# Design review of an antibody Fv against Arthrobacter acylphosphatase

The target was an acylphosphatase from Arthrobacter, and the binder was an antibody Fv made of heavy-chain (HC) and light-chain (LC) variable domains.

Target sequence: MNSPQSPSGSARDQIRVTARVSGLVQGVGFRYRVMRQALKLGLTGTVINQADGSVAITAEGLPSALDGLMEWVRSPSAPGAVENVEERHSPATGEFNGFDAG

Starting design: VH: EVQLVESGGGLVQPGGSLRLSCAASGFTFSRHIMNWVRQAPGKGLEWVGEIVNNGSGSTTHYAESVKGRFTISRDDSKNSLYLQMNSLKTEDTAVYYCARTPALARDAKNPLDNEDPWGQGTTVTVSS VL: DIVMTQTPLSLSVTPGQPASISCKSSQSLKSSKYDTILNWVLQKPGQSPQRLIYEVSYRASGVPDRFSGSGSGTDFTLKISRVEAEDVGVYYCMQTLNTDTFGQGTKLEIK

Co-folded model of the target and the binder:
């Protein structure tokens, strides 16, 4: 069975960011802009609205690209009004084919 | 090498419909924002619309001039982008290109994402 | 929507002389502290468009170093240090911050 993103020496170059973004971030185009930014940075993953009004981001790729995404999320360029960003880093799994919203 | 090949253009009467296709190769199609761009005879480049993803809720955005008449779709399993054009008008006459949104410098470590993949375009003529 | 405005719309240049094209955006193209999403595209006569410069100043593969880009915020410039006959065509600035929109184009001709 072929793993689509089997780890190798290059797997140590890729990480996963898991973030929860709170504030006025639903219904303001936030998920669209995150997907757009992430895809331009070559990232894979998801951006999903949560029942409590927050948005969950799971993104995988190169550390510099992920830094770019998370800097953007915290910046005035992000739509709505981001109040808090909790983020964690872990090894990438390679499970994502593109970047999707949910 | 990165290639984009547009097809499906032709002559159509006002009010008619056409479906354009774009076949992509040489890069990971599913990881790219894809666009349609058009150029009317003797005019500049005009962005038509984009499609950001192919998940369960593909996100599209359109120029005001085509909104409600054009629909962009993609099939990542076939490395293909589509433009469904309905209610065509004479001002839709143009060469239509598919194009990737350019990548940011921070992902320059994937050299195929830094190529400039414009195809030859496909010509749509809307004429009574 | 972000409006991109180029000046001049037409340029006639003696071979070997420099050329400069200005592009102004209706809002800042800064994506982050380090990224500004401004591109330059060239369409030579009878050809499809090709990317010339990305992120203000990075030349695409195969683009000669006589082409350079600069600018920040809303004001950007493409310079050709010595125009050659092969440089004729229409130059577009293009933003990719929010959708992908183009300036009106600058037609470069050899006089």
């Amino acid at each position: 069975m072929n793993s689509p993103q089997s780890p190798s020496g290059s797997a140590r170059d890729q990480i996963r960011v898991t973030a929860r973004v709170s504030g006025l971030v639903q219904g303001v185009g936030f998920r669209y802009r995150v997907m757009r930014q992430a895809l331009k940075l070559g990232l894979t993953g998801t951006v999903i609205n949560q029942a409590d009004g927050s948005v969950a981001i799971t993104a995988e790729g190169l550390p510099s690209a992920l830094d770019g995404l998370m800097e953007w999320v915290r910046s005035p360029s992000a739509p709505g009004a981001v109040e808090n960003v909790e983020e964690r880093h872990s090894p990438a799994t390679g499970e994502f084919n593109g970047f999707d919203a949910g | 090498e990165v290639q984009l090949v547009e097809s499906g253009g032709g002559l159509v009467q006002p009010g008619g419909s056409l479906r354009l296709s774009c076949a992509a190769s040489g890069f990971t199609f599913s990881r790219h924002i894809m666009n349609w761009v058009r150029q009317a005879p003797g005019k500049g480049l005009e962005w038509v619309g984009e499609i950001v993803n192919n998940g369960s809720g593909s996100t599209t955005h359109y120029a005001e001039s085509v909104k409600g008449r054009f629909t962009i779709s993609r099939d990542d399993s076939k490395n293909s982008l589509y433009l469904q054009m309905n209610s065509l008008k004479t001002e839709d006459t143009a060469v239509y290109y598919c194009a990737r949104t350019p990548a940011l410098a921070r992902d320059a470590k994937n050299p195929l994402d830094n190529e400039d993949p414009w195809g030859q375009g496909t010509t749509v003529t809307v004429s009574s | 929507d972000i409006v991109m405005t180029q000046t001049p719309l037409s340029l006639s240049v003696t071979p070997g002389q420099p050329a400069s094209i200005s592009c102004k955006s209706s809002q800042s193209l800064k994506s982050s502290k380090y990224d500004t999403i401004l591109n330059w595209v060239l369409q030579k006569p009878g050809q499809s468009p090709q990317r010339l410069i990305y992120e203000v100043s990075y030349r695409a593969s195969g683009v000669p170093d006589r082409f350079s880009g600069s600018g920040s915020g809303t004001d950007f410039t493409l310079k050709i240090s010595r125009v050659e006959a092969e440089d004729v065509g229409v130059y577009y600035c293009m933003q990719t911050l929010n959708t992908d929109t183009f300036g009106q184009g600058t037609k470069l001709e050899i006089k």

The site centred on the target helix running from Tyr32 to Leu41, which presented the basic Arg36 and Lys40 among hydrophobic side chains. Binder residues carry an HC or LC prefix throughout, and unprefixed residues belong to the target. Numbering is sequential along each chain. The structures and binding outcomes are all predictions, with no experimental measurement behind them.

## LC isoleucine 37 to tyrosine

Following this mutation, the binder was predicted to bind more strongly than the starting design, and it became the current lead. In CDR-L1, LC Ile37 had only grazed Lys40. The tyrosine lay against Lys40 and hydrogen-bonded to Gln37, probably helped by its longer reach and polar tip. Nearby, LC Ser31, LC Ser32 and LC Tyr34 gained packing against Trp72, Gly68 and Asp67, respectively.

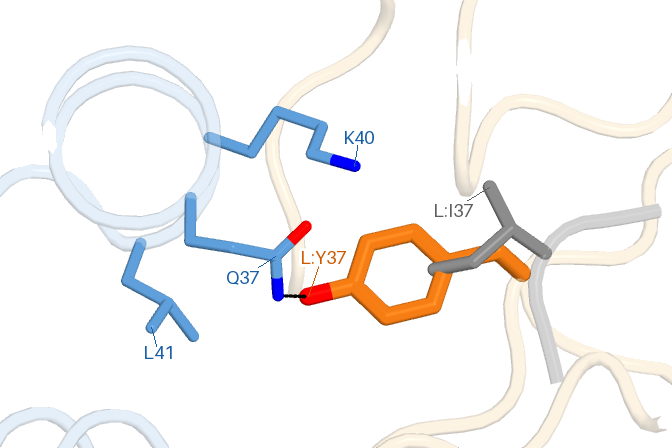
LC isoleucine 37 (gray) to tyrosine (orange), with target residues Gln37, Lys40 and Leu41 in blue. In every panel, a dashed line is a polar contact in that particular model; only those that persist from model to model count as bonds in the text.

## HC arginine 31 to glycine, LC aspartate 35 to threonine, LC tyrosine 37 to lysine

Set against the current lead, this variant was predicted to be a far weaker binder. HC Arg31 had hydrogen-bonded to the Asn97 backbone, LC Asp35 had brushed Leu41 and Gly68, and LC Tyr37 had engaged Gln37 and Lys40. The variant could not be placed reliably on the target, so repulsion between the new lysine and Lys40 remained only one possible cause.

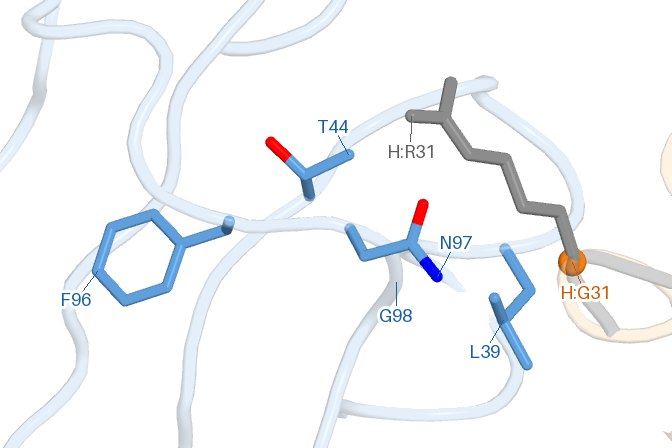
HC arginine 31 to glycine, overlaid on the lead's pose near Leu39, Thr44 and Asn97.

## HC isoleucine 33 to valine, HC asparagine 114 to tyrosine

Introduced together, these mutations were a setback for predicted binding. In CDR-H1, the valine still met Arg36 and Leu39, and HC position 114 made no lasting contact with either side chain. HC Val52 gained packing against Arg36, while LC Tyr34 lost Gly68. The smaller valine may have filled its space less well, but the contacts gave no clear explanation.

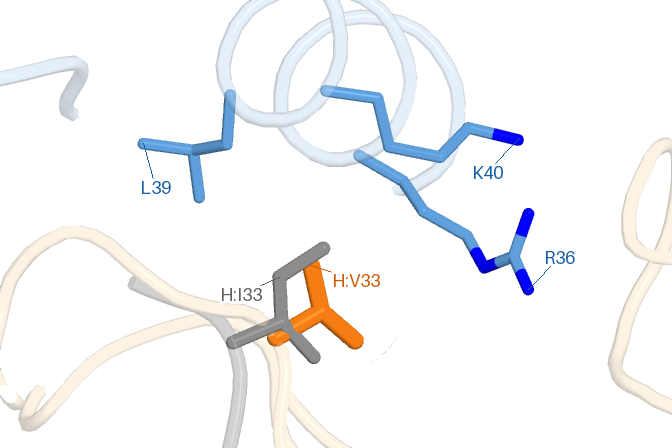
HC isoleucine 33 to valine, beside Arg36, Leu39 and Lys40.

## HC threonine 101 to tryptophan, LC lysine 33 to tyrosine, LC asparagine 98 to glutamine

This combination greatly weakened predicted binding. In the current lead, HC Thr101 rested against Lys40, LC Asn98 against Arg33, and LC Lys33 against Glu71, to which its backbone also hydrogen-bonded. No dependable model of the new complex emerged. Tryptophan may have crowded the helix, or removing a positive charge beside Glu71 may have been costly.

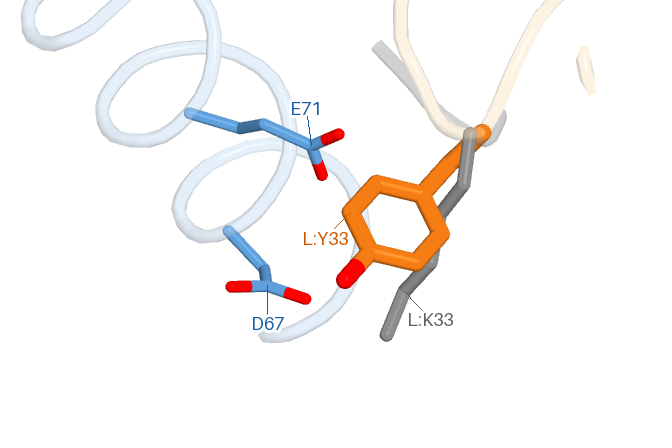
LC lysine 33 to tyrosine, overlaid on the lead's pose near Asp67 and Glu71.

## HC glutamate 50 to valine, HC arginine 106 to valine

With both valines in place, predicted affinity fell far below that of the current lead. HC Glu50, in CDR-H2, had formed a salt bridge with Arg36 and a hydrogen bond with Tyr32, while the HC Arg106 backbone had bonded to Ser64. A valine side chain cannot replace the glutamate's polar interactions, which plausibly contributed, although the variant's binding geometry was too uncertain to tell.

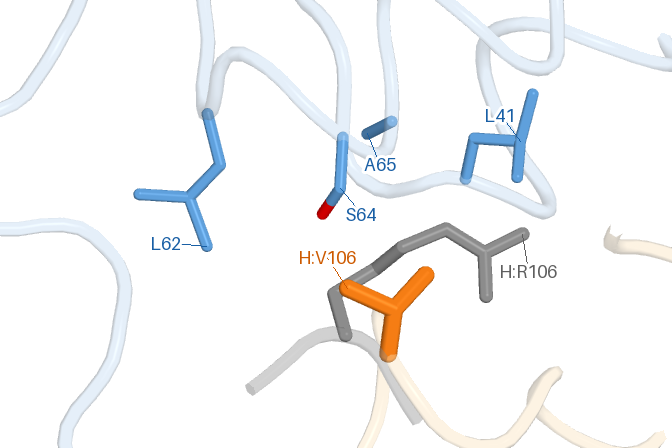
HC arginine 106 to valine, overlaid on the lead's pose near Leu41, Leu62, Ser64 and Ala65.

## HC isoleucine 33 to leucine, HC leucine 112 to serine, LC threonine 99 to proline

After these mutations, the binder was expected to bind more weakly than the current lead. HC Leu33 kept the packing against Arg36 but lost Leu39, suggesting that isoleucine's shape fitted better. LC Pro99 preserved the backbone hydrogen bond to Arg36, and HC position 112 had no consistent contact before or after, though either mutation could have altered its loop.

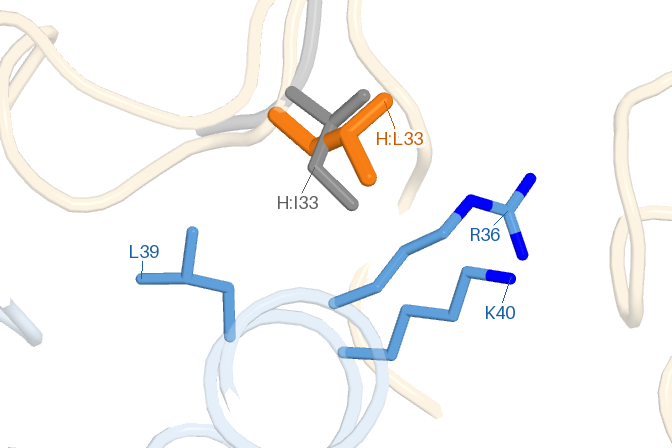
HC isoleucine 33 to leucine, beside Arg36, Leu39 and Lys40.

## HC arginine 31 to isoleucine, HC arginine 106 to isoleucine, LC serine 31 to threonine

Compared with the current lead, this variant was a weaker binder in the predictions. HC Ile31 traded the hydrogen bond to the Asn97 backbone for glancing contacts, and HC Ile106 lost the bond to Ser64. LC Thr31 met Trp72 as the serine had. Packing against Leu39 and Gly68 was also lost elsewhere, so the branched replacements may have shifted several loops.

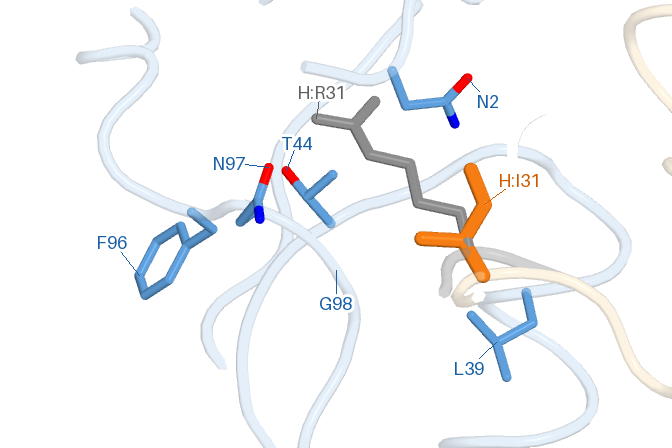
HC arginine 31 to isoleucine, near Asn2, Leu39, Asn97 and Gly98.

## LC leucine 97 to isoleucine

On its own, this CDR-L3 mutation set predicted binding back. The LC Leu97 backbone had hydrogen-bonded to Arg36 and Lys40, and with isoleucine only the Arg36 bond remained. LC Ser32 and LC Tyr34 also lost their packing against Gly68. Branching closer to the backbone may have disturbed how the LC loops sat on the target.

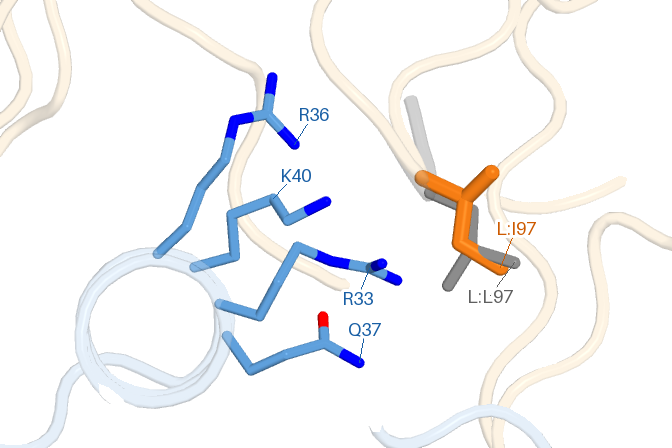
LC leucine 97 to isoleucine, beside Arg33, Arg36, Gln37 and Lys40.

## HC valine 52 to leucine, HC aspartate 107 to tyrosine, LC threonine 96 to aspartate

These mutations improved predicted binding, and all three were carried into the current lead. HC Leu52 kept the valine's contacts with Tyr32 and Met35 and also reached Arg36. In CDR-H3, where the aspartate had found no stable partner, HC Tyr107 settled against Leu41, Ser64 and Ala65.

LC Asp96 retained the backbone hydrogen bond to Arg36 and exchanged that to Lys40 for a salt bridge, while LC Leu97 lost its bond to Lys40. Broader nonpolar packing and charge pairing could both have helped, but no mutation was tested alone.

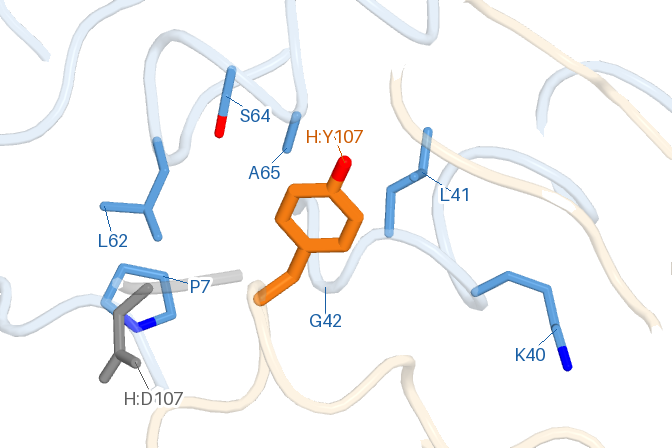
HC aspartate 107 to tyrosine near Leu41, Ser64 and Ala65, with the earlier binder overlaid on the new pose.

## HC alanine 103 to valine, HC lysine 109 to leucine

With this CDR-H3 pair, computed affinity rose again, and the variant became the current lead. HC Ala103 and HC Lys109 had only skimmed Lys40 and Gln14, respectively. The valine packed against Gly42, and the leucine against Ser10, Ala11 and Leu62. HC Ala105 also gained contact with Gln5, and the HC Arg106 backbone bonded to Ser8. The loop's more extensive fit apparently outweighed the loss of the LC Asp96 salt bridge.

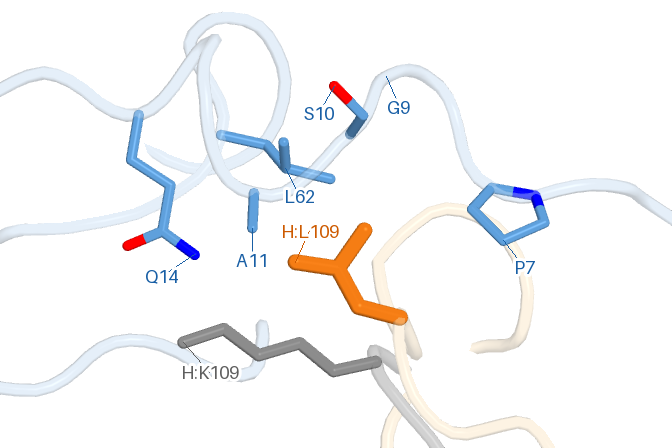
HC lysine 109 to leucine, near Ser10, Ala11, Gln14 and Leu62.

## HC glutamate 50 to tryptophan, LC arginine 59 to aspartate

Following these mutations, the binder was predicted to bind more weakly than the current lead. HC Trp50 still touched Arg36 but lacked the salt bridge and the hydrogen bond to Tyr32, whereas LC position 59 kept its contact with Asn2. Neighbouring HC residues gained packing against Met35 and Tyr32, but other contacts went, including the HC Asn53 bond to the Phe99 backbone. Losing the glutamate seemed the likelier cause.

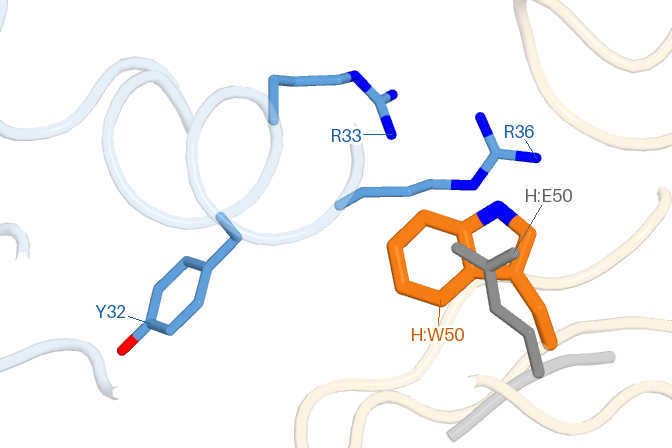
HC glutamate 50 to tryptophan, beside Tyr32, Arg33 and Arg36.

## HC alanine 105 to glutamine, LC lysine 30 to threonine, LC tyrosine 54 to phenylalanine

Set against the current lead, this variant was modelled as a roughly equivalent binder and was not kept. HC Gln105 added packing against Pro4 and a hydrogen bond to the Gln5 backbone. Meanwhile the framework residue LC Phe54, lacking the hydroxyl, lost the tyrosine's hydrogen bond and packing at Gln5. LC Thr30 gained only a faint contact with Ser77, and LC Lys33 lost its salt bridges to Asp67 and Glu71. Gains and losses may have cancelled.

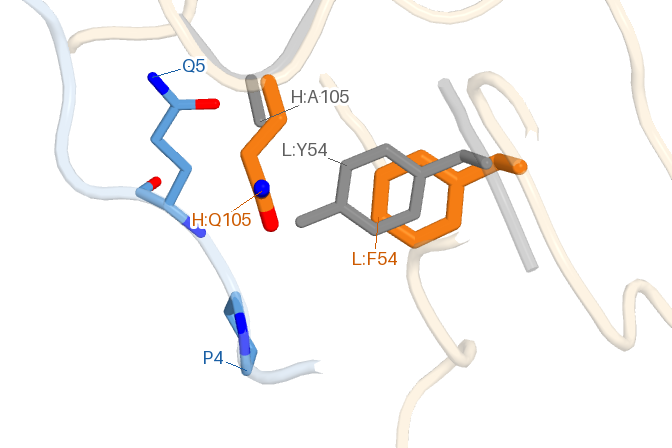
HC alanine 105 to glutamine and LC tyrosine 54 to phenylalanine, beside Pro4 and Gln5.

## HC leucine 104 to isoleucine

This mutation was about neutral for predicted binding, and the current lead stood. Both residues made the same backbone-to-backbone hydrogen bond with Lys40, which probably explained the tolerance. The HC Arg106 packing against Ser8, the LC Lys33 salt bridge to Glu71 and the LC Leu97 bond to Lys40, which the lead had regained, all disappeared without evident cost.

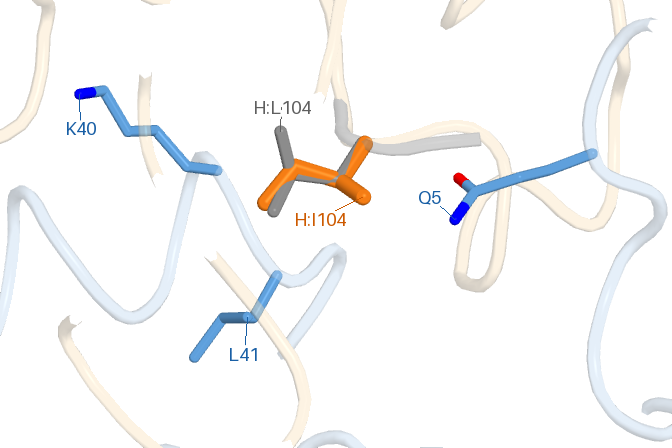
HC leucine 104 to isoleucine, near Gln5, Lys40 and Leu41.

## HC glutamate 50 to glutamine, HC tyrosine 107 to asparagine, LC tyrosine 58 to asparagine

For this variant, predicted affinity was sharply diminished relative to the current lead. HC Gln50 hydrogen-bonded to Tyr32 and Arg36 but had no charge for a salt bridge. HC Asn107 kept Leu41 and Ala65 but lost Ser64, and LC Asn58 gave up the tyrosine's packing against Gln5. CDR-H3 also shed contacts with Gln5 and Ser8. The loss of charge and aromatic surface together may have accounted for the drop.

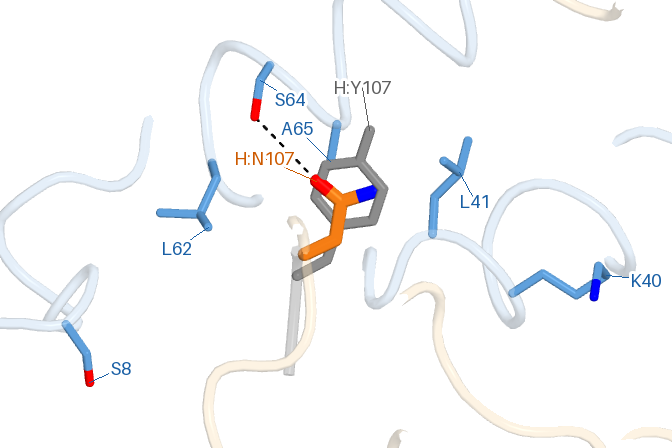
HC tyrosine 107 to asparagine, near Leu41, Ser64 and Ala65.

## The final design

The best design combined LC isoleucine 37 to tyrosine, LC threonine 96 to aspartate, HC valine 52 to leucine, HC alanine 103 to valine, HC aspartate 107 to tyrosine and HC lysine 109 to leucine. It was predicted to bind far more strongly than the start, with a confidently modelled interface.

Final sequence: VH: EVQLVESGGGLVQPGGSLRLSCAASGFTFSRHIMNWVRQAPGKGLEWVGEILNNGSGSTTHYAESVKGRFTISRDDSKNSLYLQMNSLKTEDTAVYYCARTPVLARYALNPLDNEDPWGQGTTVTVSS VL: DIVMTQTPLSLSVTPGQPASISCKSSQSLKSSKYDTYLNWVLQKPGQSPQRLIYEVSYRASGVPDRFSGSGSGTDFTLKISRVEAEDVGVYYCMQDLNTDTFGQGTKLEIK

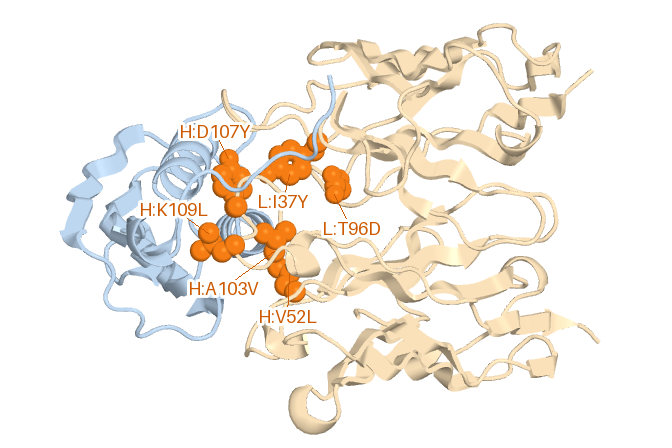
The whole final complex, with the target pale blue, the binder pale orange and side chains that differ from the start as orange spheres.

## What this target wanted from a binder

At the central helix, the predictions favored acidic partners for Arg36, supplied by HC Glu50 and LC Asp100, with aliphatic packing from HC Ile33 and HC Leu52. The CDR-L3 backbone bonded to Arg36 and Lys40. LC Tyr37, the only gain isolated by a single mutation, offered a polar aromatic side chain to Gln37 and Lys40.

Beyond the helix, they favored hydrophobic and aromatic side chains in CDR-H3: HC Val103 against Gly42, HC Tyr107 against Leu41 and Ala65, and HC Leu109 against Ala11 and Leu62.

The predictions argued against isoleucine at LC position 97. Every variant that replaced HC Arg31, HC Ile33, HC Glu50 or HC Arg106 also fared worse, although always alongside other mutations, so these residues looked safest left alone. HC position 104, which engaged the target through its backbone, accepted either leucine or isoleucine.